# Nanobody mutations against the Blr7684 protein

The target was the Blr7684 protein from Bradyrhizobium.

Target sequence: MSSVLRFQRPRKLKSGTSPSDQRLPDVLANVAALLSQVEALKIKTADDARQAIFLLELANTCIRLIVGQTNLDEEVRKALLAHSAMIDMRLGAARRDASILKS

Starting nanobody, numbered sequentially rather than by an antibody scheme: EVQLVESGGGVVQPGGSLRLSCVASRIPFILTSMAWYRQTPGNQRDWLATISIGGKPNYADSVKGRFTVSRDNAKNTVYLQMNSLRPEDTALYYCRDESLDYWGQGTLVTVSS

Co-folded model of the target and the binder:
């Protein structure tokens, strides 16, 4: 079950965040939840691998949206890009699993 | 600049307890696996505990049952609760960002009668 789909009551951000940085903590929490679900997933079948691919692609999409923000701290941007690169490596592995494992 | 700042070190008697904190800045902390290491003079750093992004801890055998790692993502902080301390736990304790390979400066723990 993906916690991303539920968004446990959207978080309300307090004043003090920049205008273009409005939902960063919420989006990061959603990415963390997606990655945690992948970590908990034991890939035994091609269907498991396809589920991991879906979760990883969604996490990467969320990261790319954050990285495009103009008011993002540059060290945070760099770290997010590094996480995206690690997700790309995991996607490659999951795609290989999906092609060689049985359903 | 990315910083990991440890605190909470000090002098404690054998059998005592101490809680270390490590505050991270300028990283997406909630996406980061965090770890604790320690080092004595003349030796390499020894891994003690890791806490995953999902909050799952893992421990070295030498501290399992005595040390507890935890995280507070709202405060960008990882903790190490150390119980039943022994003189051989005397060391400089470091936190580490396992995902991006950043290290803190260390906090000194001395266990002495």
């Amino acid at each position: 079950m993906s916690s991303v789909l539920r968004f446990q009551r959207p978080r309300k951000l307090k004043s003090g965040t920049s205008p273009s940085d409005q939902r960063l903590p919420d989006v990061l929490a959603n990415v963390a939840a997606l990655l945690s679900q992948v970590e908990a997933l034991k890939i035994k079948t091609a269907d498991d691998a396809r589920q991991a691919i879906f979760l990883l692609e969604l996490a990467n999409t969320c990261i790319r949206l954050i990285v495009g923000q103009t008011n993002l701290d540059e060290e945070v941007r760099k770290a997010l890009l590094a996480h995206s690169a690690m997700i790309d490596m995991r996607l490659g592995a999951a795609r290989r699993d999906a092609s060689i494992l049985k359903s | 600049e990315v910083q990991l700042v440890e605190s909470g070190g000090g002098v404690v008697q054998p059998g005592g307890s101490l809680r270390l904190s490590c505050v991270a800045s300028r990283i997406p902390f909630i996406l980061t696996s965090m770890a604790w290491y320690r080092q004595t003079p003349g030796n390499q750093r020894d891994w003690l505990a890791t806490i995953s992004i999902g909050g799952k801890p893992n421990y070295a055998d030498s501290v399992k049952g005595r040390f507890t790692v935890s995280r507070d993502n709202a405060k960008n902080t990882v903790y190490l609760q150390m119980n039943s301390l022994r003189p051989e736990d005397t060391a400089l304790y470091y936190c580490r960002d396992e995902s991006l390979d950043y290290w803190g400066q260390g906090t000194l723990v001395t266990v002495s009668s």

All structures and binding effects described here were computed, and none is an experimental finding.

## L31F, G54R and S99V

Combining L31F in CDR1, G54R in CDR2 and S99V in CDR3 was predicted to impair binding severely. L31 had rested against target L28, V31, A32 and H83, while G54 and S99 only grazed the surface. With all three enlarged, the nanobody could not be placed reliably. Crowding was plausible, but no single mutation could be blamed, and the starting design remained the baseline.

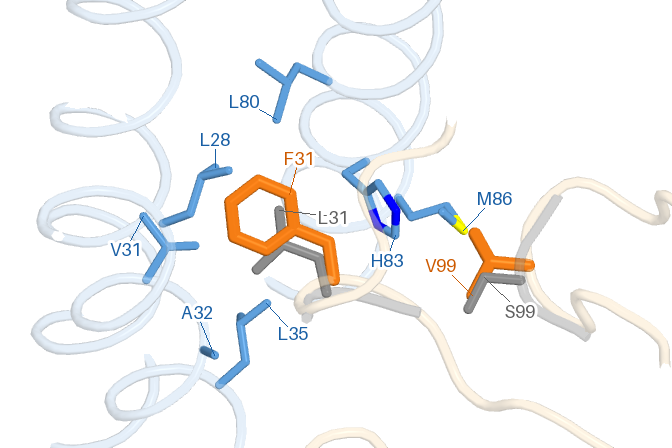
L31F and S99V laid onto the earlier pose near target V31, H83 and M86, with old side chains gray, new ones orange and target residues blue. Only one of the repeated predictions is pictured each time, with dashes for its possible hydrogen bonds; the description keeps to bonds found in a majority of the models.

## I53L

I53L in CDR2 left computed binding essentially unchanged and was not kept. Isoleucine had touched target L35 and E39, whereas leucine touched A32 and L35. Moving the branch point apparently traded one contact for another of similar worth.

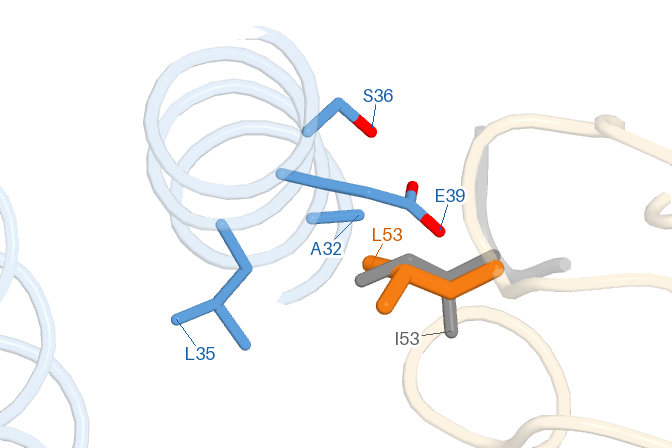
I53L beside target A32, L35, S36 and E39.

## S99G

The S99G variant ranked worse than the baseline. Serine had only brushed target H83 and M86, yet no dependable pose emerged without it. Such light contacts hardly explained the loss; glycine may have made CDR3 too flexible.

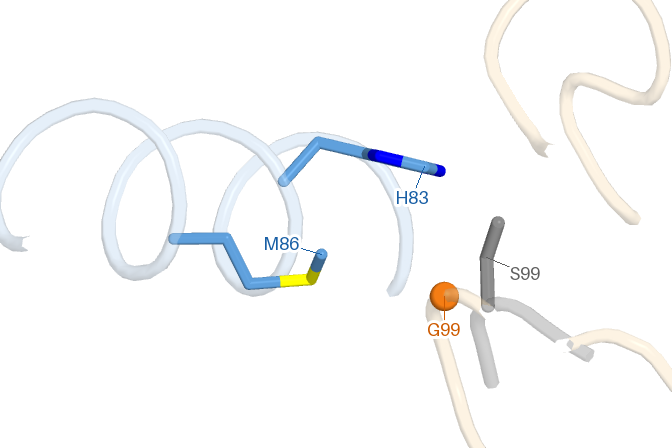
S99G beside target H83 and M86.

## R26G, L31P and I53L

With R26G, L31P and I53L together, computed binding went down sharply, and the binding mode became uncertain. Glycine removed the CDR1 arginine that had formed a salt bridge with target D73 and leaned on E75, while proline constrained the backbone where L31 had been well packed. Since I53L alone was neutral, the CDR1 mutations were the likelier cause.

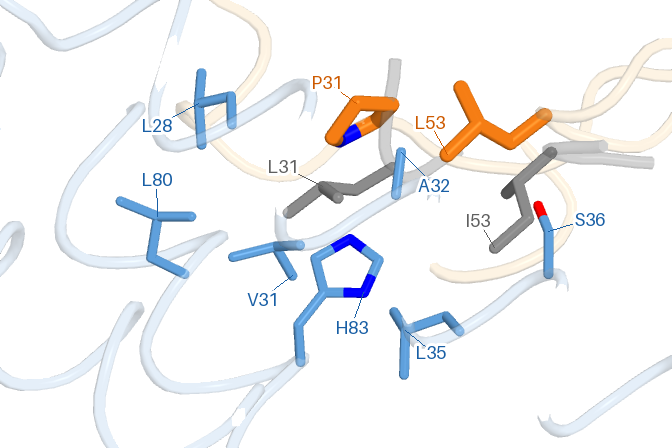
L31P and I53L laid onto the earlier pose, with target V31, A32, L35 and H83.

## I30R

I30R in CDR1 was predicted to impair binding. Isoleucine had covered target L28, A29 and A32, and the arginine variant found no convincing placement. That nonpolar patch probably offered nothing to compensate for burying a charge.

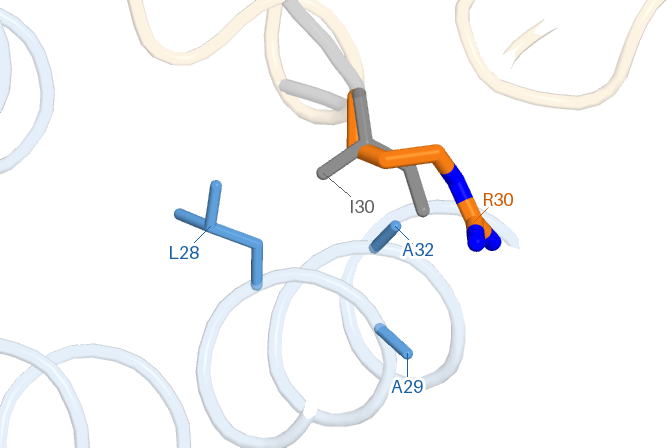
I30R beside target L28, A29 and A32.

## Y102L

Y102L in CDR3 ranked better and became the baseline. Neither tyrosine nor leucine kept a steady contact with the target, so the contacts did not explain the gain. An indirect effect on the loop's shape was possible.

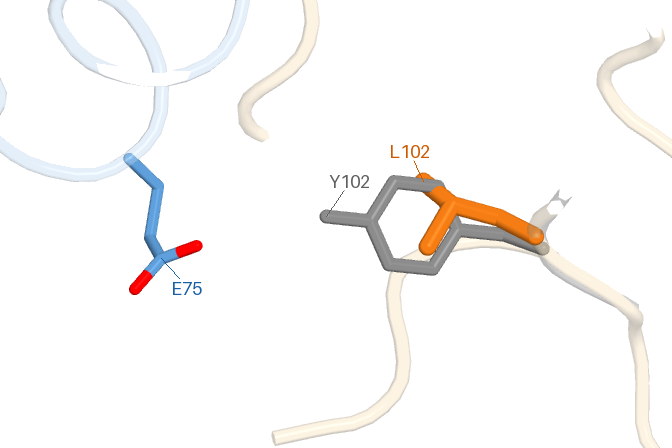
Y102L with target E75.

## P28T, T32S and I53L

Adding P28T, T32S and I53L was predicted to improve binding greatly, and all three were carried forward. In CDR1, T28 kept proline's contacts with target A79 and L80 but gave up target L28. S32 formed a hydrogen bond to target H83, which threonine had scarcely reached. L53 touched target E39 as well as A32 and L35, the pair that isoleucine had contacted in the preceding baseline.

The binder's unchanged I27 also settled against target L24, L28 and V76. Replacing proline may have let CDR1 seat itself better, although the individual contributions were not separated.

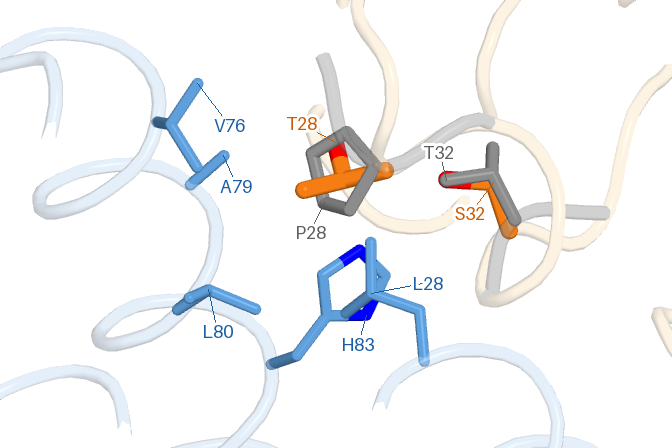
P28T and T32S among target L28, A79, L80 and H83.

## S33T

S33T ranked level with the new baseline and was not retained. Neither residue at this CDR1 position engaged the target consistently, so the extra methyl group presumably had little to gain or disturb.

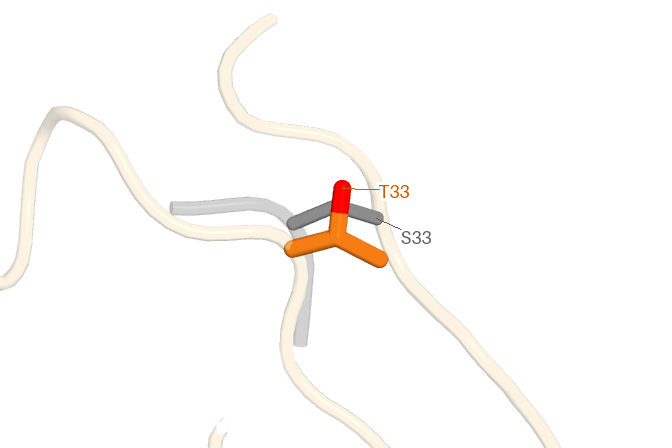
S33T, with no target residue close enough to draw.

## I30L, L53I and S99T

Computed binding went down with I30L, L53I and S99T. L30 held on to target L28 but lost A32. I53 added a backbone hydrogen bond to target E39, and T99 reached target H83 as well as M86. Elsewhere, binder I27 lost target V76, and binder L100 shifted from target A79 to A82. The lost nonpolar packing may have outweighed the additions, but no one mutation could be singled out.

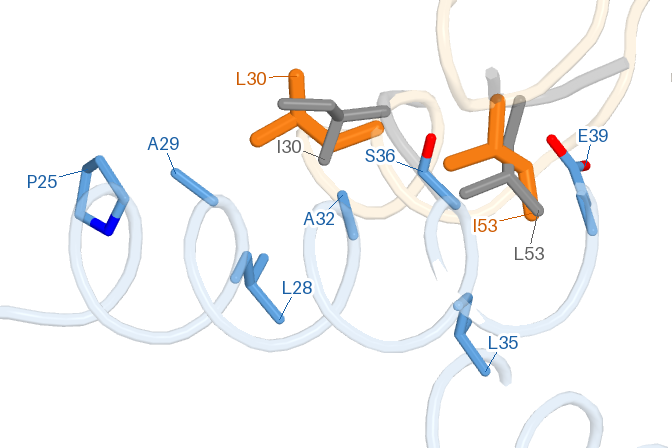
L53I and I30L with target L28, A32, L35 and E39.

## R26L

R26L was predicted to improve binding and joined the baseline. By this stage arginine lay against target E75 and V76, without its original salt bridge to D73. Leucine retained only the E75 contact, so added packing did not account for the gain. Perhaps a long, charged side chain without a partner had cost more to confine than it returned.

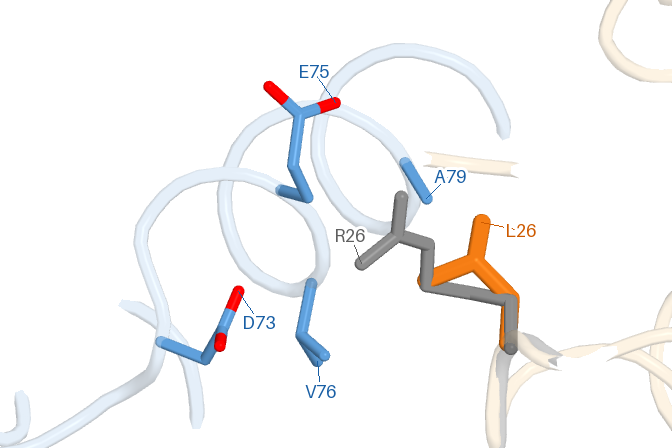
R26L near target D73, E75 and V76.

## G54A

G54A made no appreciable difference to the ranking, and glycine stayed. Its backbone hydrogen bond to target E39 gave way to an alanine contact with target S36, apparently an even exchange.

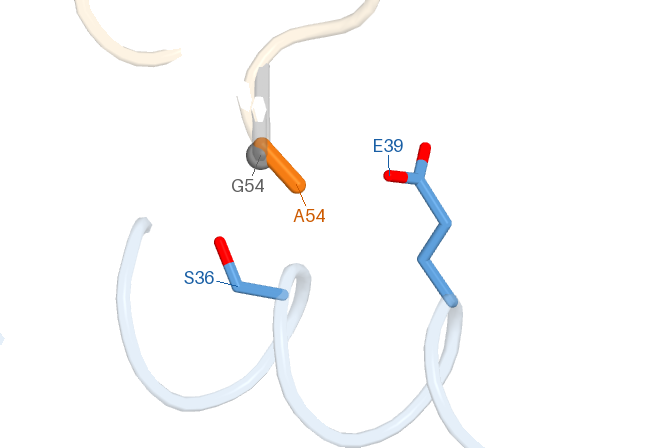
G54A beside target S36 and E39.

## I30L, S32L and S99T

The variant carrying I30L, S32L and S99T ranked far worse, and its position on the target was unresolved. In the baseline, I30 had met target L28, A29 and A32, S99 had met M86, and S32 had hydrogen-bonded to H83. A leucine side chain could not make that bond and needed more room. The earlier variant sharing I30L and S99T had suffered less, which cast suspicion on S32L without isolating it.

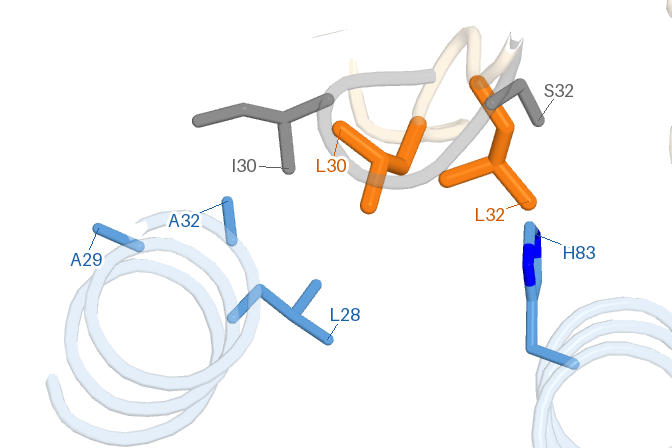
I30L and S32L laid onto the earlier pose, with target L28, A29, A32 and H83.

## T28N, L31I and S32E

Together, T28N, L31I and S32E sent computed binding steeply down. The original residues had engaged target V31, A32, A79, L80 and H83, but the variant adopted a different pose. N28 lay against target F7, I31 skimmed target R9, and E32 formed a salt bridge with that arginine. The new ion pair seemed a poor substitute for the contacts on the helices.

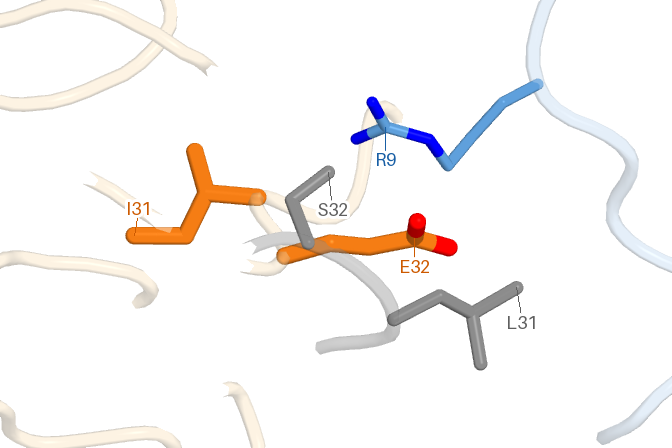
L31I and S32E near target R9, with the old binder laid onto the new pose.

## T28S

T28S alone was predicted to impair binding heavily. Threonine had packed against target A79 and L80, whereas serine made only glancing contact with them and H83. Because both carry a hydroxyl, the result pointed to threonine's methyl group, which probably filled nonpolar space or steadied the loop.

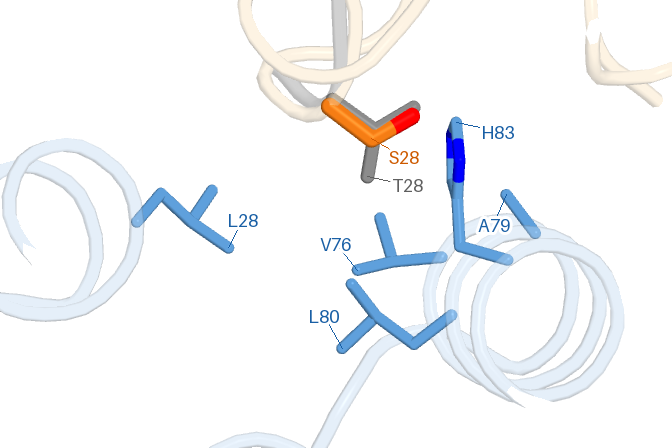
T28S beside target A79, L80 and H83.

## L31Y

L31Y ranked far below the baseline. Leucine had fitted among target V31, A32 and H83, and tyrosine yielded no trustworthy pose. The site was probably too tight for an aromatic ring, consistent with the earlier variant containing L31F.

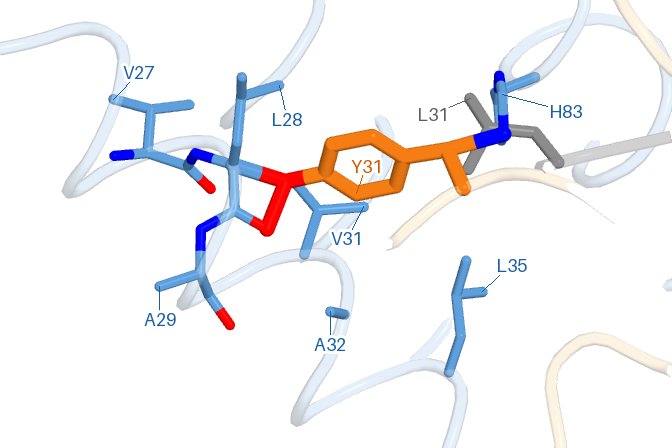
L31Y among target L28, V31, A32, L35 and H83.

## S99N

With S99N, computed binding held about steady, and the baseline stood. Serine had contacted target M86, while asparagine contacted H83 instead, suggesting that either small polar side chain could serve.

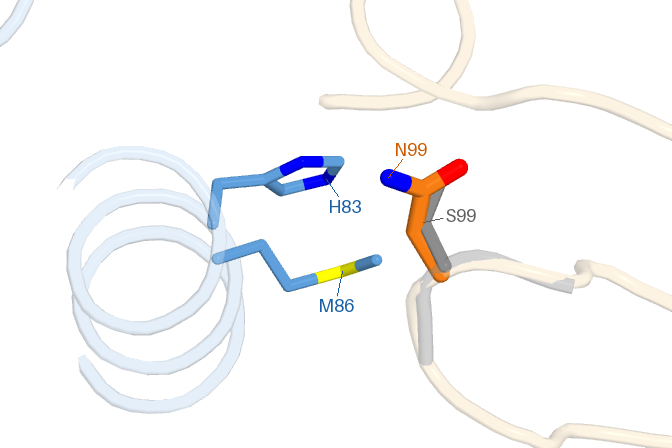
S99N beside target H83 and M86.

## The design with R26L, P28T, T32S, I53L and Y102L

The best design overall ranked far better than the start and had a confidently predicted interface.

Final sequence: EVQLVESGGGVVQPGGSLRLSCVASLITFILSSMAWYRQTPGNQRDWLATISLGGKPNYADSVKGRFTVSRDNAKNTVYLQMNSLRPEDTALYYCRDESLDLWGQGTLVTVSS

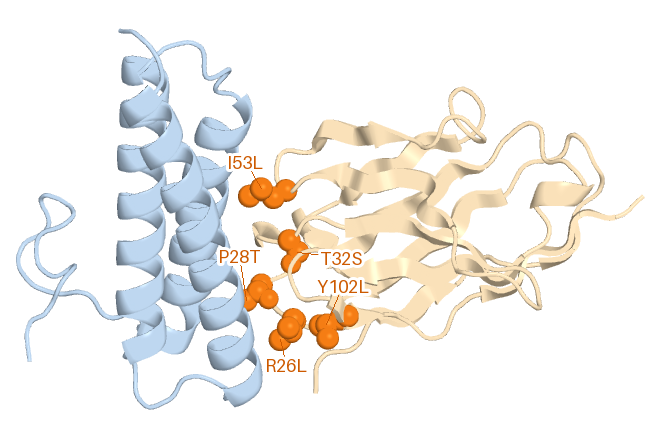
The whole final complex, with the target pale blue, the binder pale orange and side chains that differ from the start as orange spheres.

## What the predictions favored

The predictions favored a CDR1 fitted closely to a largely nonpolar helical surface. Aliphatic side chains supplied much of the packing: I27 on target L24, L28 and V76, I30 on target L28, A29 and A32, and L31 on target V31, A32 and H83. Binder position 28 strongly preferred threonine to serine against target A79 and L80, and a small hydroxyl side chain at 32 provided the hydrogen bond to target H83. Leucine was favored at 26 and 102, for reasons the contacts left open.

In CDR2, S52 and the G54 backbone hydrogen-bonded to target E39, while L53 covered target A32 and L35. In CDR3, S99 met target M86, and L100 met target A79 and H83. These loops allowed some latitude, with isoleucine at 53, alanine at 54 and asparagine at 99 each ranking level with its counterpart.

The predictions argued against arginine at 30, tyrosine at 31 and glycine at 99. They also disfavored combinations that replaced L31 or put a bulky or charged residue at 32, even when a new salt bridge appeared.